Engineer: The target is a type II toxin-antitoxin system death-on-curing family toxin from Fodinicurvata.

Target sequence: MSVNSYVWPHPQAVVDRLARFMEDHDEKLVVTSPDDLSAGFERARTYADYDPQATAALLSALVFEGIVTRHALLDGNKRLAWLAAMTFLVMNGIYLDAPEEDAYEAGMSVIRHETTVADLASFIERYSRPLVE

Starting minibinder: MRSEELIRRVARKVARGEELTEEDLREPAKSPTGAIAVAFILDNAPYYGVRFSPAVARLAGELFEKYPFKSPGEVYERLRR

A model of the two together, with the target as the first chain:
Amino acid sequence: MSVNSYVWPHPQAVVDRLARFMEDHDEKLVVTSPDDLSAGFERARTYADYDPQATAALLSALVFEGIVTRHALLDGNKRLAWLAAMTFLVMNGIYLDAPEEDAYEAGMSVIRHETTVADLASFIERYSRPLVE
Amino acid sequence: MRSEELIRRVARKVARGEELTEEDLREPAKSPTGAIAVAFILDNAPYYGVRFSPAVARLAGELFEKYPFKSPGEVYERLRR
């Protein structure tokens, strides 16, 4: 029952931030399945409860995959998944220093089943840095 | 103490629903990357039931104005600076 020391983004906080972003671009965020939204965010946290050796890189990749595969939004699921994964990293003091286009493609590759969540975790680990004092 | 440790301490207080003090935020927010991380944590705090004192609310407002993240790309760019 070891509790990981990681702090998790609150699902509604992430959703509301994305909704504000979409509104600024004349888009509306529509949640089509609240249960799937909750389940998507819970995937990584459940994993962390049972694997105390899980790295932040793996857990952030699981946040991404959990959200994108649940498809809880009418539109914007990829953006939600990345925002949640990145929020998780930042809240835990981790700076992802990757070009935006490379990060986007790494996530798309998982969605298209061309790479695995483990491959995404490797990408995140490669570009992750501790926050600088 | 490393900014990472200071950030995680604030994040843990928020996750536990504990009230924040102005001192909790000023030290980890001294560095640019720490300030960004604190802003993210504060964005999440109300959803954990954390209420801000007037002093903490003022500081939070200053951080949100400085780091008005609107997209994943903007967050990456700000963290690189």
């Amino acid at each position: 029952m070891s509790v990981n020391s990681y702090v998790w983004p609150h699902p509604q906080a992430v959703v509301d931030r994305l909704a504000r972003f979409m509104e600024d671009h004349d888009e509306k965020l529509v949640v089509t399945s609240p249960d799937d939204l909750s389940a998507g965010f819970e995937r990584a946290r459940t994993y962390a409860d049972y694997d105390p050796q899980a790295t932040a890189a793996l857990l952030s990749a699981l946040v991404f995959e959990g959200i994108v595969t649940r498809h809880a939004l009418l539109d914007g699921n990829k953006r939600l998944a990345w925002l949640a994964a990145m929020t998780f990293l930042v809240m835990n003091g981790i700076y992802l220093d990757a070009p935006e286009e490379d990060a986007y493609e790494a996530g798309m590759s998982v969605i298209r089943h061309e790479t695995t969540v483990a491959d995404l975790a490797s990408f995140i680990e490669r570009y992750s840095r501790p926050l600088v004092e | 103490m490393r900014s990472e440790e200071l950030i995680r301490r604030v994040a843990r207080k928020v996750a536990r629903g504990e009230e924040l003090t102005e001192e909790d935020l000023r030290e980890p927010a001294k560095s640019p990357t720490g300030a960004i991380a604190v802003a993210f944590i504060l964005d999440n705090a109300p959803y954990y039931g954390v209420r801000f004192s007037p002093a903490v609310a003022r500081l939070a407002g200053e951080l949100f104005e400085k780091y008005p993240f609107k997209s994943p790309g903007e967050v990456y760019e700000r963290l690189r600076r």

Analyst: All structures and binding effects here are computed, not measured.

Engineer: Binder Phe40, in helix 3, rests against target Thr87 and Val90. Would p.Phe40Arg make a stronger or weaker candidate?

Analyst: Stronger, the predictions suggest. Arginine keeps only the Val90 contact, but binder Phe69 gains target Arg17, Phe21 and Leu83, so the benefit may be indirect. The substitution is kept.

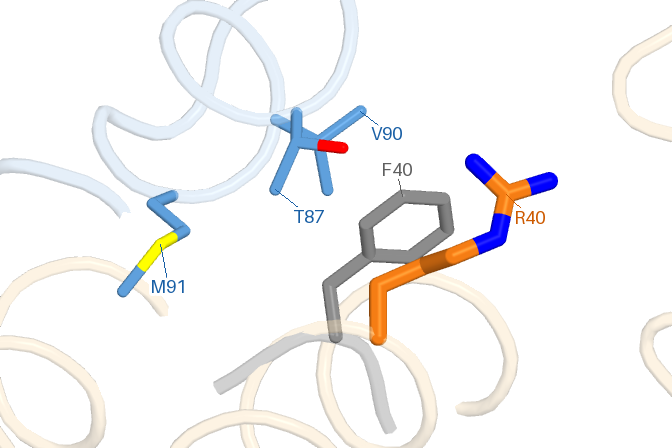
Binder p.Phe40Arg beside target Thr87 and Val90, with the old side chain gray, the new orange and target residues blue. In every panel, a dashed line is a polar contact in that particular model; some don't hold up in repeat predictions, and the text doesn't count them.

Engineer: Next is p.Arg8Gln + p.Phe69Asn + p.Glu74Asp + p.Tyr76Asp. On the target, Arg8 touches Asn92, Phe69 its new partners, Glu74 Glu100, and Tyr76 Leu18, Phe21 and Arg79. Is binding more or less avid?

Analyst: Much less avid than the best design so far, as modelled. Asn69 and Asp76 give up the aromatic packing, and Asp76 approaches negative target Glu100. Either change could contribute.

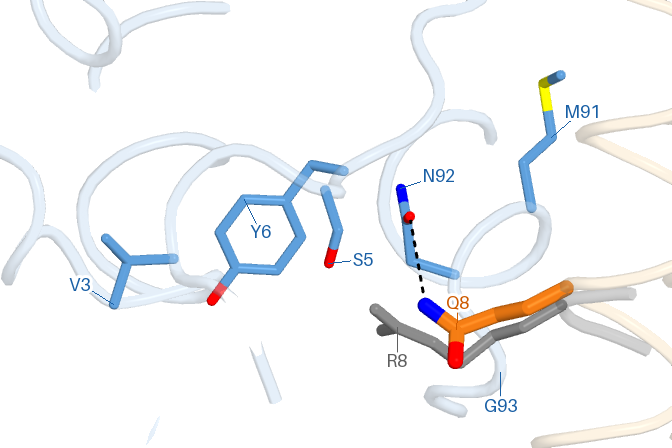
Binder p.Arg8Gln near target Asn92 and Gly93.

Engineer: Binder Asp43 forms a salt bridge with target Arg17, and Lys70 grazes target Phe21 and Asp24. Is p.Asp43Gln + p.Lys70Phe + p.Glu74Lys + p.Tyr76Trp likely to harm binding?

Analyst: Yes, it is predicted to be very harmful. Phe70 reaches target Met86 and Trp76 adds Leu83, but the bridge goes, and both Gln43 and Phe69 make little of Arg17. Those losses may outweigh the gains.

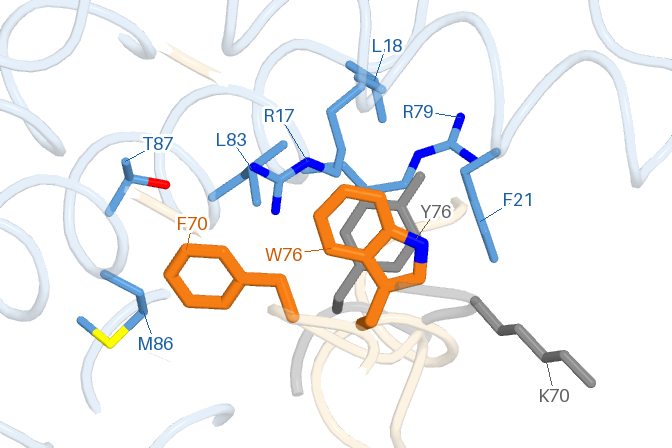
Binder p.Tyr76Trp and p.Lys70Phe with target Phe21, Leu83 and Met86.

Engineer: In helix 3, Thr33 touches target Leu131 and hydrogen-bonds to the Val132 backbone, while Ala37 brushes Val90 and Leu131. Is p.Thr33Asn + p.Ala37Pro stronger or weaker?

Analyst: Far weaker in the prediction, with no reliable bound arrangement. Proline lacks a backbone amide hydrogen and may disrupt the helix, though its effect isn't isolated.

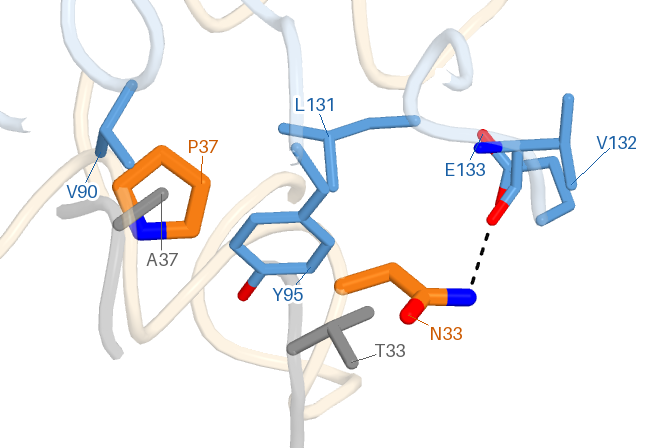
Binder p.Thr33Asn and p.Ala37Pro near target Val90, Leu131 and Val132.

Engineer: Binder Tyr47 lies against target His10, Gln12, Ala13 and Asp16, hydrogen-bonding to the last. Tyr48 touches His10 and bonds to the Trp8 backbone. What does p.Tyr47Glu + p.Tyr48Arg do to binding?

Analyst: It is predicted to be much less avid, again without a dependable placement. Flexible, charged chains probably cannot replace two rings, and Glu47 could repel Asp16.

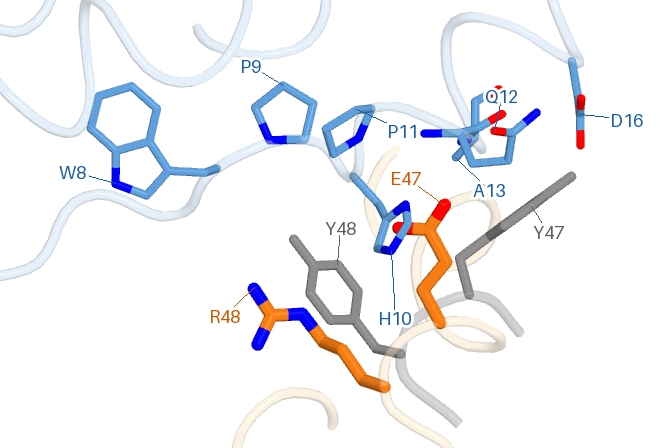
Binder p.Tyr47Glu + p.Tyr48Arg overlaid on the earlier pose, by target Trp8, His10 and Asp16.

Engineer: Is p.Tyr47Phe alone harmful, removing just the hydroxyl that bonds to target Asp16?

Analyst: Yes, severely, by prediction: the binder finds no convincing position. In this particular design, that hydrogen bond may help anchor helix 3.

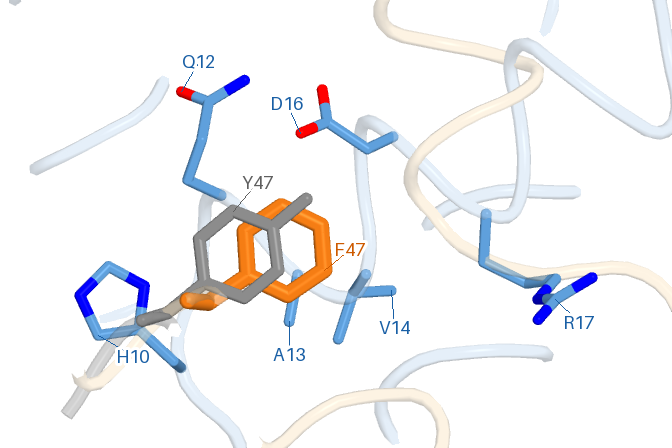
Binder p.Tyr47Phe overlaid on the earlier pose, by target His10 and Asp16.

Engineer: Tyr76, in helix 5, contacts target Leu18, Phe21 and Arg79. Is p.Tyr76Phe stronger or weaker?

Analyst: Much weaker, as computed. The ring keeps those partners and adds Leu83, while binder Tyr47 loses its packing against target Asp16. The contacts don't explain so large a drop.

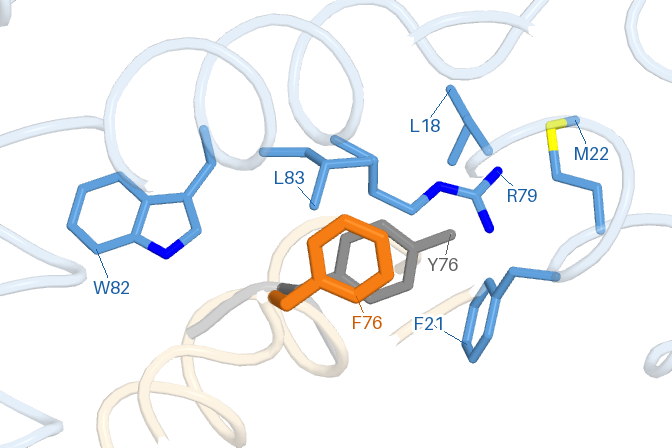
Binder p.Tyr76Phe among target Leu18, Phe21, Arg79 and Leu83.

Engineer: Arg40 touches target Val90, and Arg78 pairs with target Glu101 and rests on Tyr104. After p.Arg40Met + p.Arg78Lys, is binding more or less avid?

Analyst: More avid, the model suggests, so this becomes the best design so far. Met40 covers Thr87 and Val90, a patch that plausibly suits an uncharged chain, while Lys78 has no stable partner. The binder also repositions, so neither substitution earns sole credit.

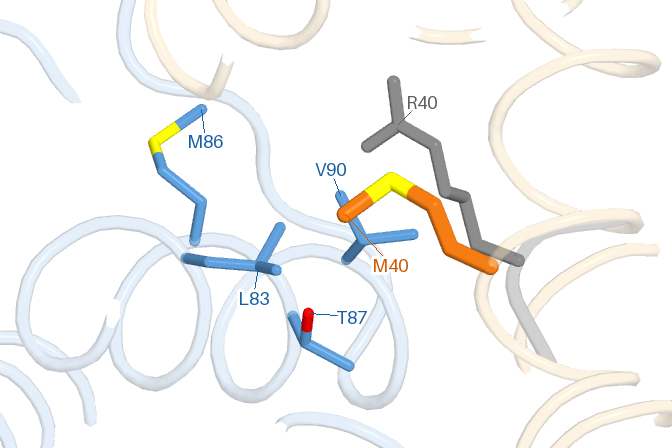
Binder p.Arg40Met near target Thr87 and Val90.

Engineer: Now Pro72 touches target Phe21 and Arg79. Tyr76 sits against target Met86, Leu96, Ala98 and Glu100, bonding to the Ala98 backbone. Is p.Pro72Trp + p.Tyr76Trp harmful?

Analyst: Yes, it is expected to be. The binder shifts, Trp72 takes over much of Tyr76's site, and Trp76 moves to Arg79 and Leu83 without the Ala98 bond. Two bulky rings may not fit the earlier arrangement.

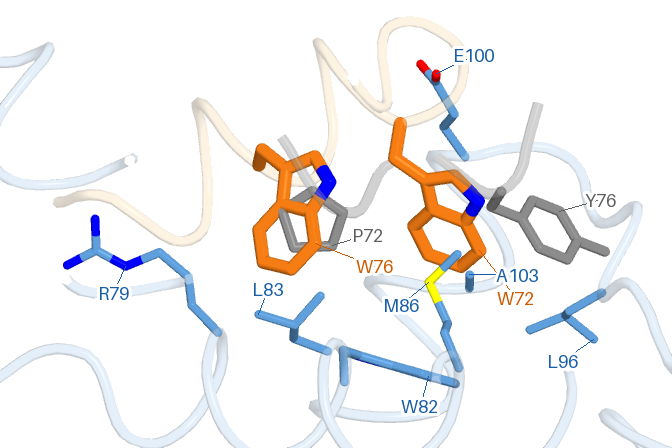
Binder p.Tyr76Trp and p.Pro72Trp near target Leu83, Met86 and Leu96, with the old binder overlaid on the new pose.

Engineer: Asn44 bonds to the target's His10 backbone and touches Ala13 and Met91, while loop residue Phe69 meets target Arg17 and Phe21. Is p.Asn44Leu + p.Phe69Tyr stronger or weaker?

Analyst: Far weaker, by prediction. In a shifted pose, Leu44 meets Arg17 and Thr87, and Tyr69 disengages. Leucine's side chain cannot hydrogen-bond, which may cost an anchor.

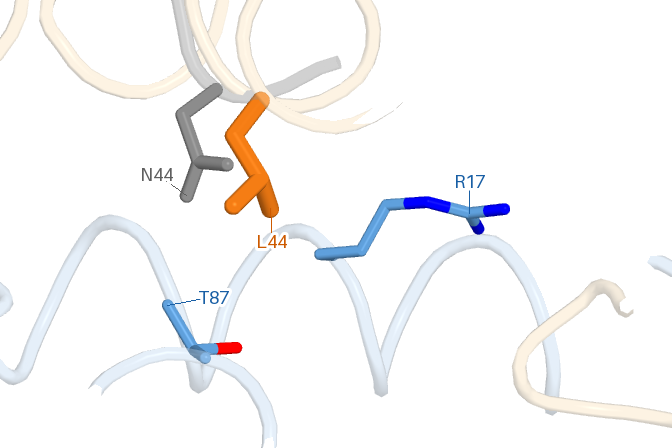
Binder p.Asn44Leu near target Arg17 and Thr87, with the old binder overlaid on the new pose.

Engineer: Tyr47 still bonds to target Asp16, Pro72 touches Phe21 and Arg79, and Glu77 lies near like-charged target Glu100. How avid is binding after p.Tyr47His + p.Pro72Phe + p.Glu77Asn?

Analyst: Much less so, as modelled. Yet His47 keeps the bond, Phe72 meets target Phe21, Leu83 and Met86, and Asn77 removes a repulsion. The binder moves, but the contacts offer no clear explanation.

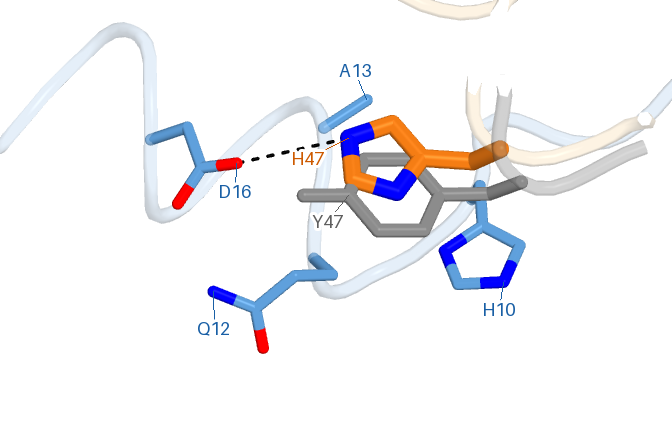
Binder p.Tyr47His with target His10, Gln12, Ala13 and Asp16.

Engineer: Asp43 pairs with target Arg17, and Arg80 hydrogen-bonds with target Tyr95 and the Ala98 backbone. Is p.Asp43Tyr + p.Arg80Val harmful?

Analyst: Yes, harm is predicted. Tyr43 lies against Ala13 and Arg17 and bonds to the Arg17 backbone, but Val80 only touches target Trp82. Losing arginine's bonds may loosen the end of helix 5.

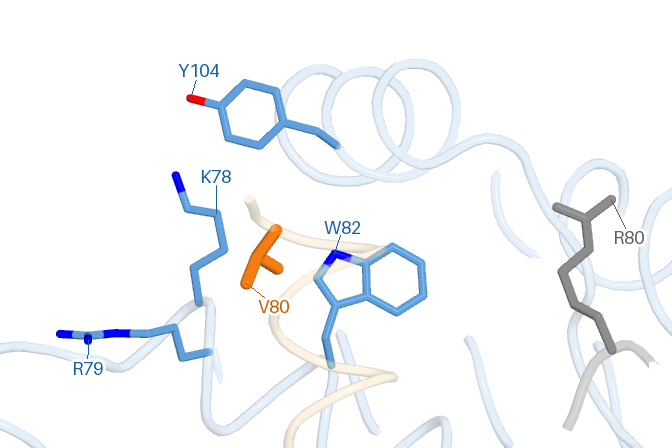
Binder p.Arg80Val near target Trp82, with the old binder overlaid on the new pose.

Engineer: Loop residues Lys70 and Ser71 only skim target Phe21, while Glu77 and Arg80 are as before. Is p.Lys70Trp + p.Ser71Trp + p.Glu77Tyr + p.Arg80Val stronger or weaker?

Analyst: Weaker, the prediction says. The binder shifts: Trp70 finds no lasting partner, Trp71 reaches target Arg17, and Tyr77 meets Phe21, His25 and Arg79. The added packing apparently fails to repay the loss of Arg80's bonds.

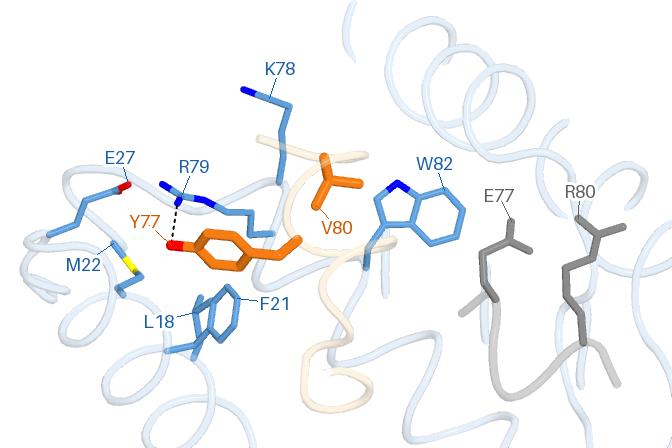
Binder p.Arg80Val and p.Glu77Tyr near target Phe21, Lys78 and Arg79, with the old binder overlaid on the new pose.

Engineer: Ser3, in helix 1, touches target Val132. Phe64, in helix 4, grazes target Arg17, and Arg81 grazes Glu133. After p.Ser3Met + p.Phe64Glu + p.Arg81Gln, is binding more or less avid?

Analyst: More avid, as computed, and all three are carried forward. Glu64 forms salt bridges with Arg17 and Arg20, Met3 covers Leu131 and Val132, and Gln81 sits free. Matched charges and extra hydrophobic contact could both help.

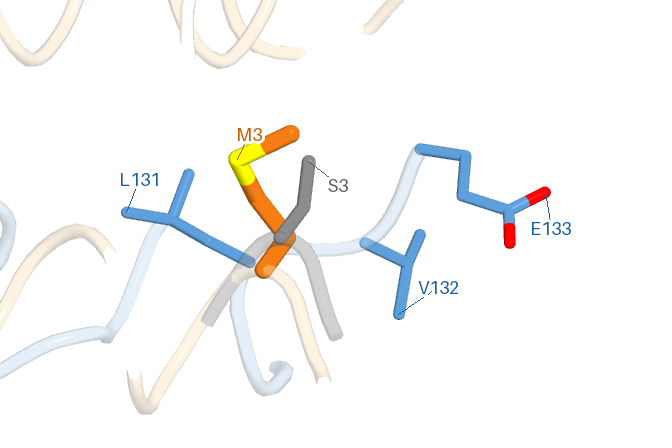
Binder p.Ser3Met beside target Leu131, Val132 and Glu133.

Engineer: Ala11 touches target Val7 and Met91, Ala15 brushes Val7, Tyr47 bonds to Asp16, and Leu79 skims Val90, Tyr95 and Leu131. Is p.Ala11Tyr + p.Ala15Ser + p.Tyr47Phe + p.Leu79Phe harmful?

Analyst: Yes, the predicted harm is large. Tyr11 gains no partners, Phe47 loses the bond, and Phe79 moves to target Tyr104. Binder Glu4 and Arg8 lose contacts as the pose changes, perhaps because Tyr11 crowds helix 1.

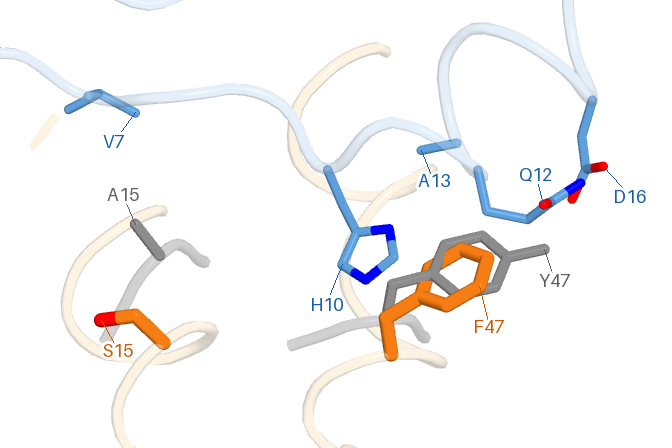
Binder p.Tyr47Phe and p.Ala15Ser near target Val7, His10 and Asp16.

Engineer: Asp43 and Tyr47 still hold target Arg17 and Asp16. Is p.Asp43Ala + p.Tyr47His stronger or weaker?

Analyst: Much weaker, in the model. The binder shifts, Ala43 merely brushes target Ala13, and His47 makes no bond to Asp16. Both polar links go, seemingly with too little to replace them.

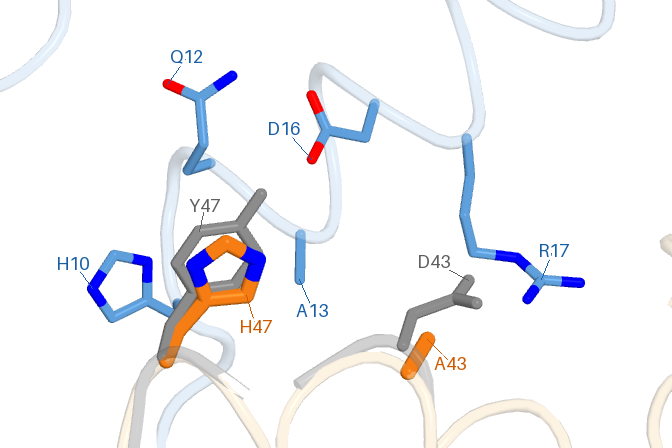
Binder p.Tyr47His + p.Asp43Ala near target Asp16 and Arg17.

Engineer: Glu4 touches target Gly93 and Pro130 and shares a backbone bond with Leu131, while Arg8 meets Asn92 and Gly93. Asp43 and Tyr47 have those same links. Is binding more or less avid after p.Glu4Leu + p.Arg8Gln + p.Asp43Trp + p.Tyr47Phe?

Analyst: More avid, by prediction, making this the best design so far. Leu4 and Gln8 make fewer contacts, but Trp43 spans target Arg17, Phe21 and Leu83, and Phe47 lies against His10, Gln12, Ala13 and Asp16. That packing, with Glu64 still pairing with Arg17, may make the two polar links dispensable, though no substitution is isolated.

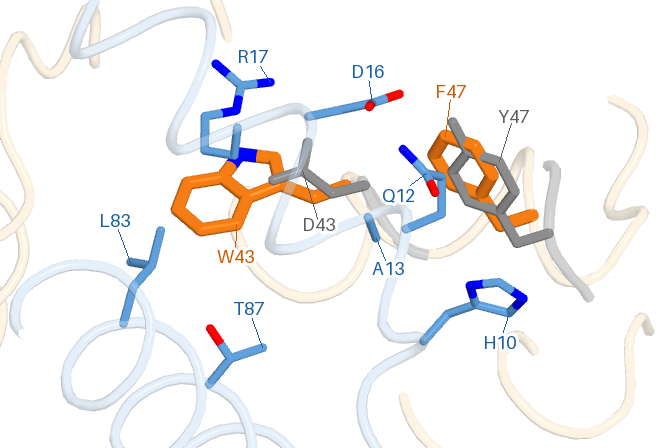
Binder p.Tyr47Phe and p.Asp43Trp with target Asp16, Arg17 and Leu83.

Engineer: Tyr76 nestles among target Met86, Leu96, Ala98, Glu100 and Ala103, bonding to the Ala98 backbone, and Gln81 has no regular partner. Is p.Tyr76Glu + p.Gln81Met harmful?

Analyst: Yes, it is predicted to be very harmful. The binder shifts, Glu76 leaves that site to pair with target Lys78, and Met81 stays unengaged. A carboxylate probably suits a largely nonpolar site beside Glu100 poorly.

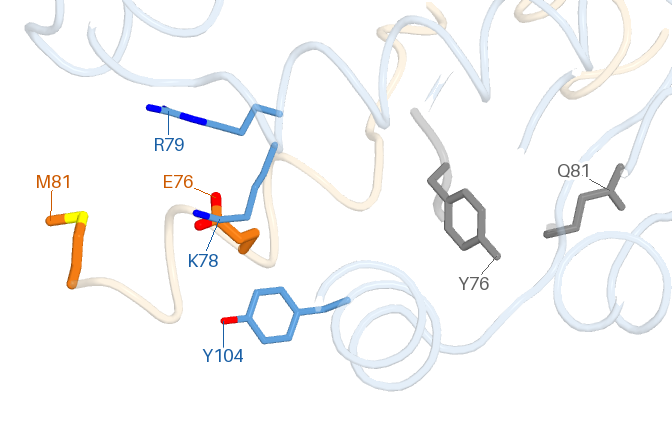
Binder p.Tyr76Glu and p.Gln81Met with target Lys78 and Tyr104, the old binder overlaid on the new pose.

Engineer: Which design is best overall, and what does this target want?

Analyst: The one completed by p.Glu4Leu + p.Arg8Gln + p.Asp43Trp + p.Tyr47Phe. Its modelled interface is confident, and it is predicted to bind far better than the start.

Final sequence: MRMLELIQRVARKVARGEELTEEDLREPAKSPTGAIAVAMILWNAPFYGVRFSPAVARLAGELEEKYPFKSPGEVYEKLRQ

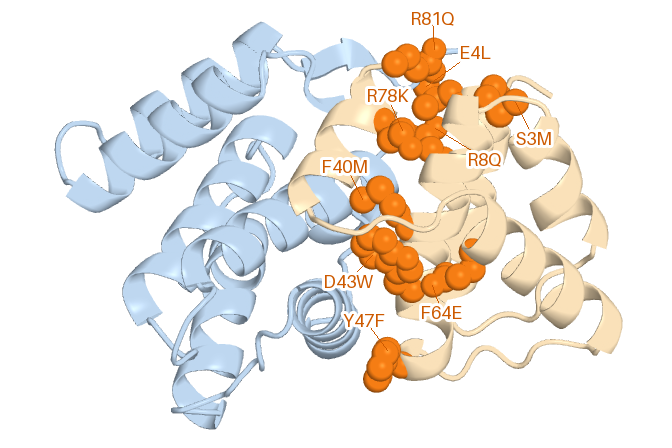
The final complex, with the target pale blue, the binder pale orange and side chains differing from the start as orange spheres.

Analyst: The predictions favor a core on binder helix 3: methionine at 40 against target Thr87 and Val90, tryptophan at 43 across Arg17, Phe21 and Leu83, and aromatic rings at 47 and 48 around His10. Asn44 and Tyr48 supply hydrogen bonds to the target's backbone, as do Tyr76 and Arg80 at target Ala98. Around these, they favor an acid at 64 facing target Arg17 and Arg20, and a nonpolar chain at 3 beside Val132.

They disfavor proline within helix 3, acids at 47 or 76, and bulky rings at 72, although these appear only in combination. Every mutant replacing Tyr76 or Arg80 fares worse. Removing the hydroxyl at 47 looks risky too, succeeding only in the combination that includes Trp43.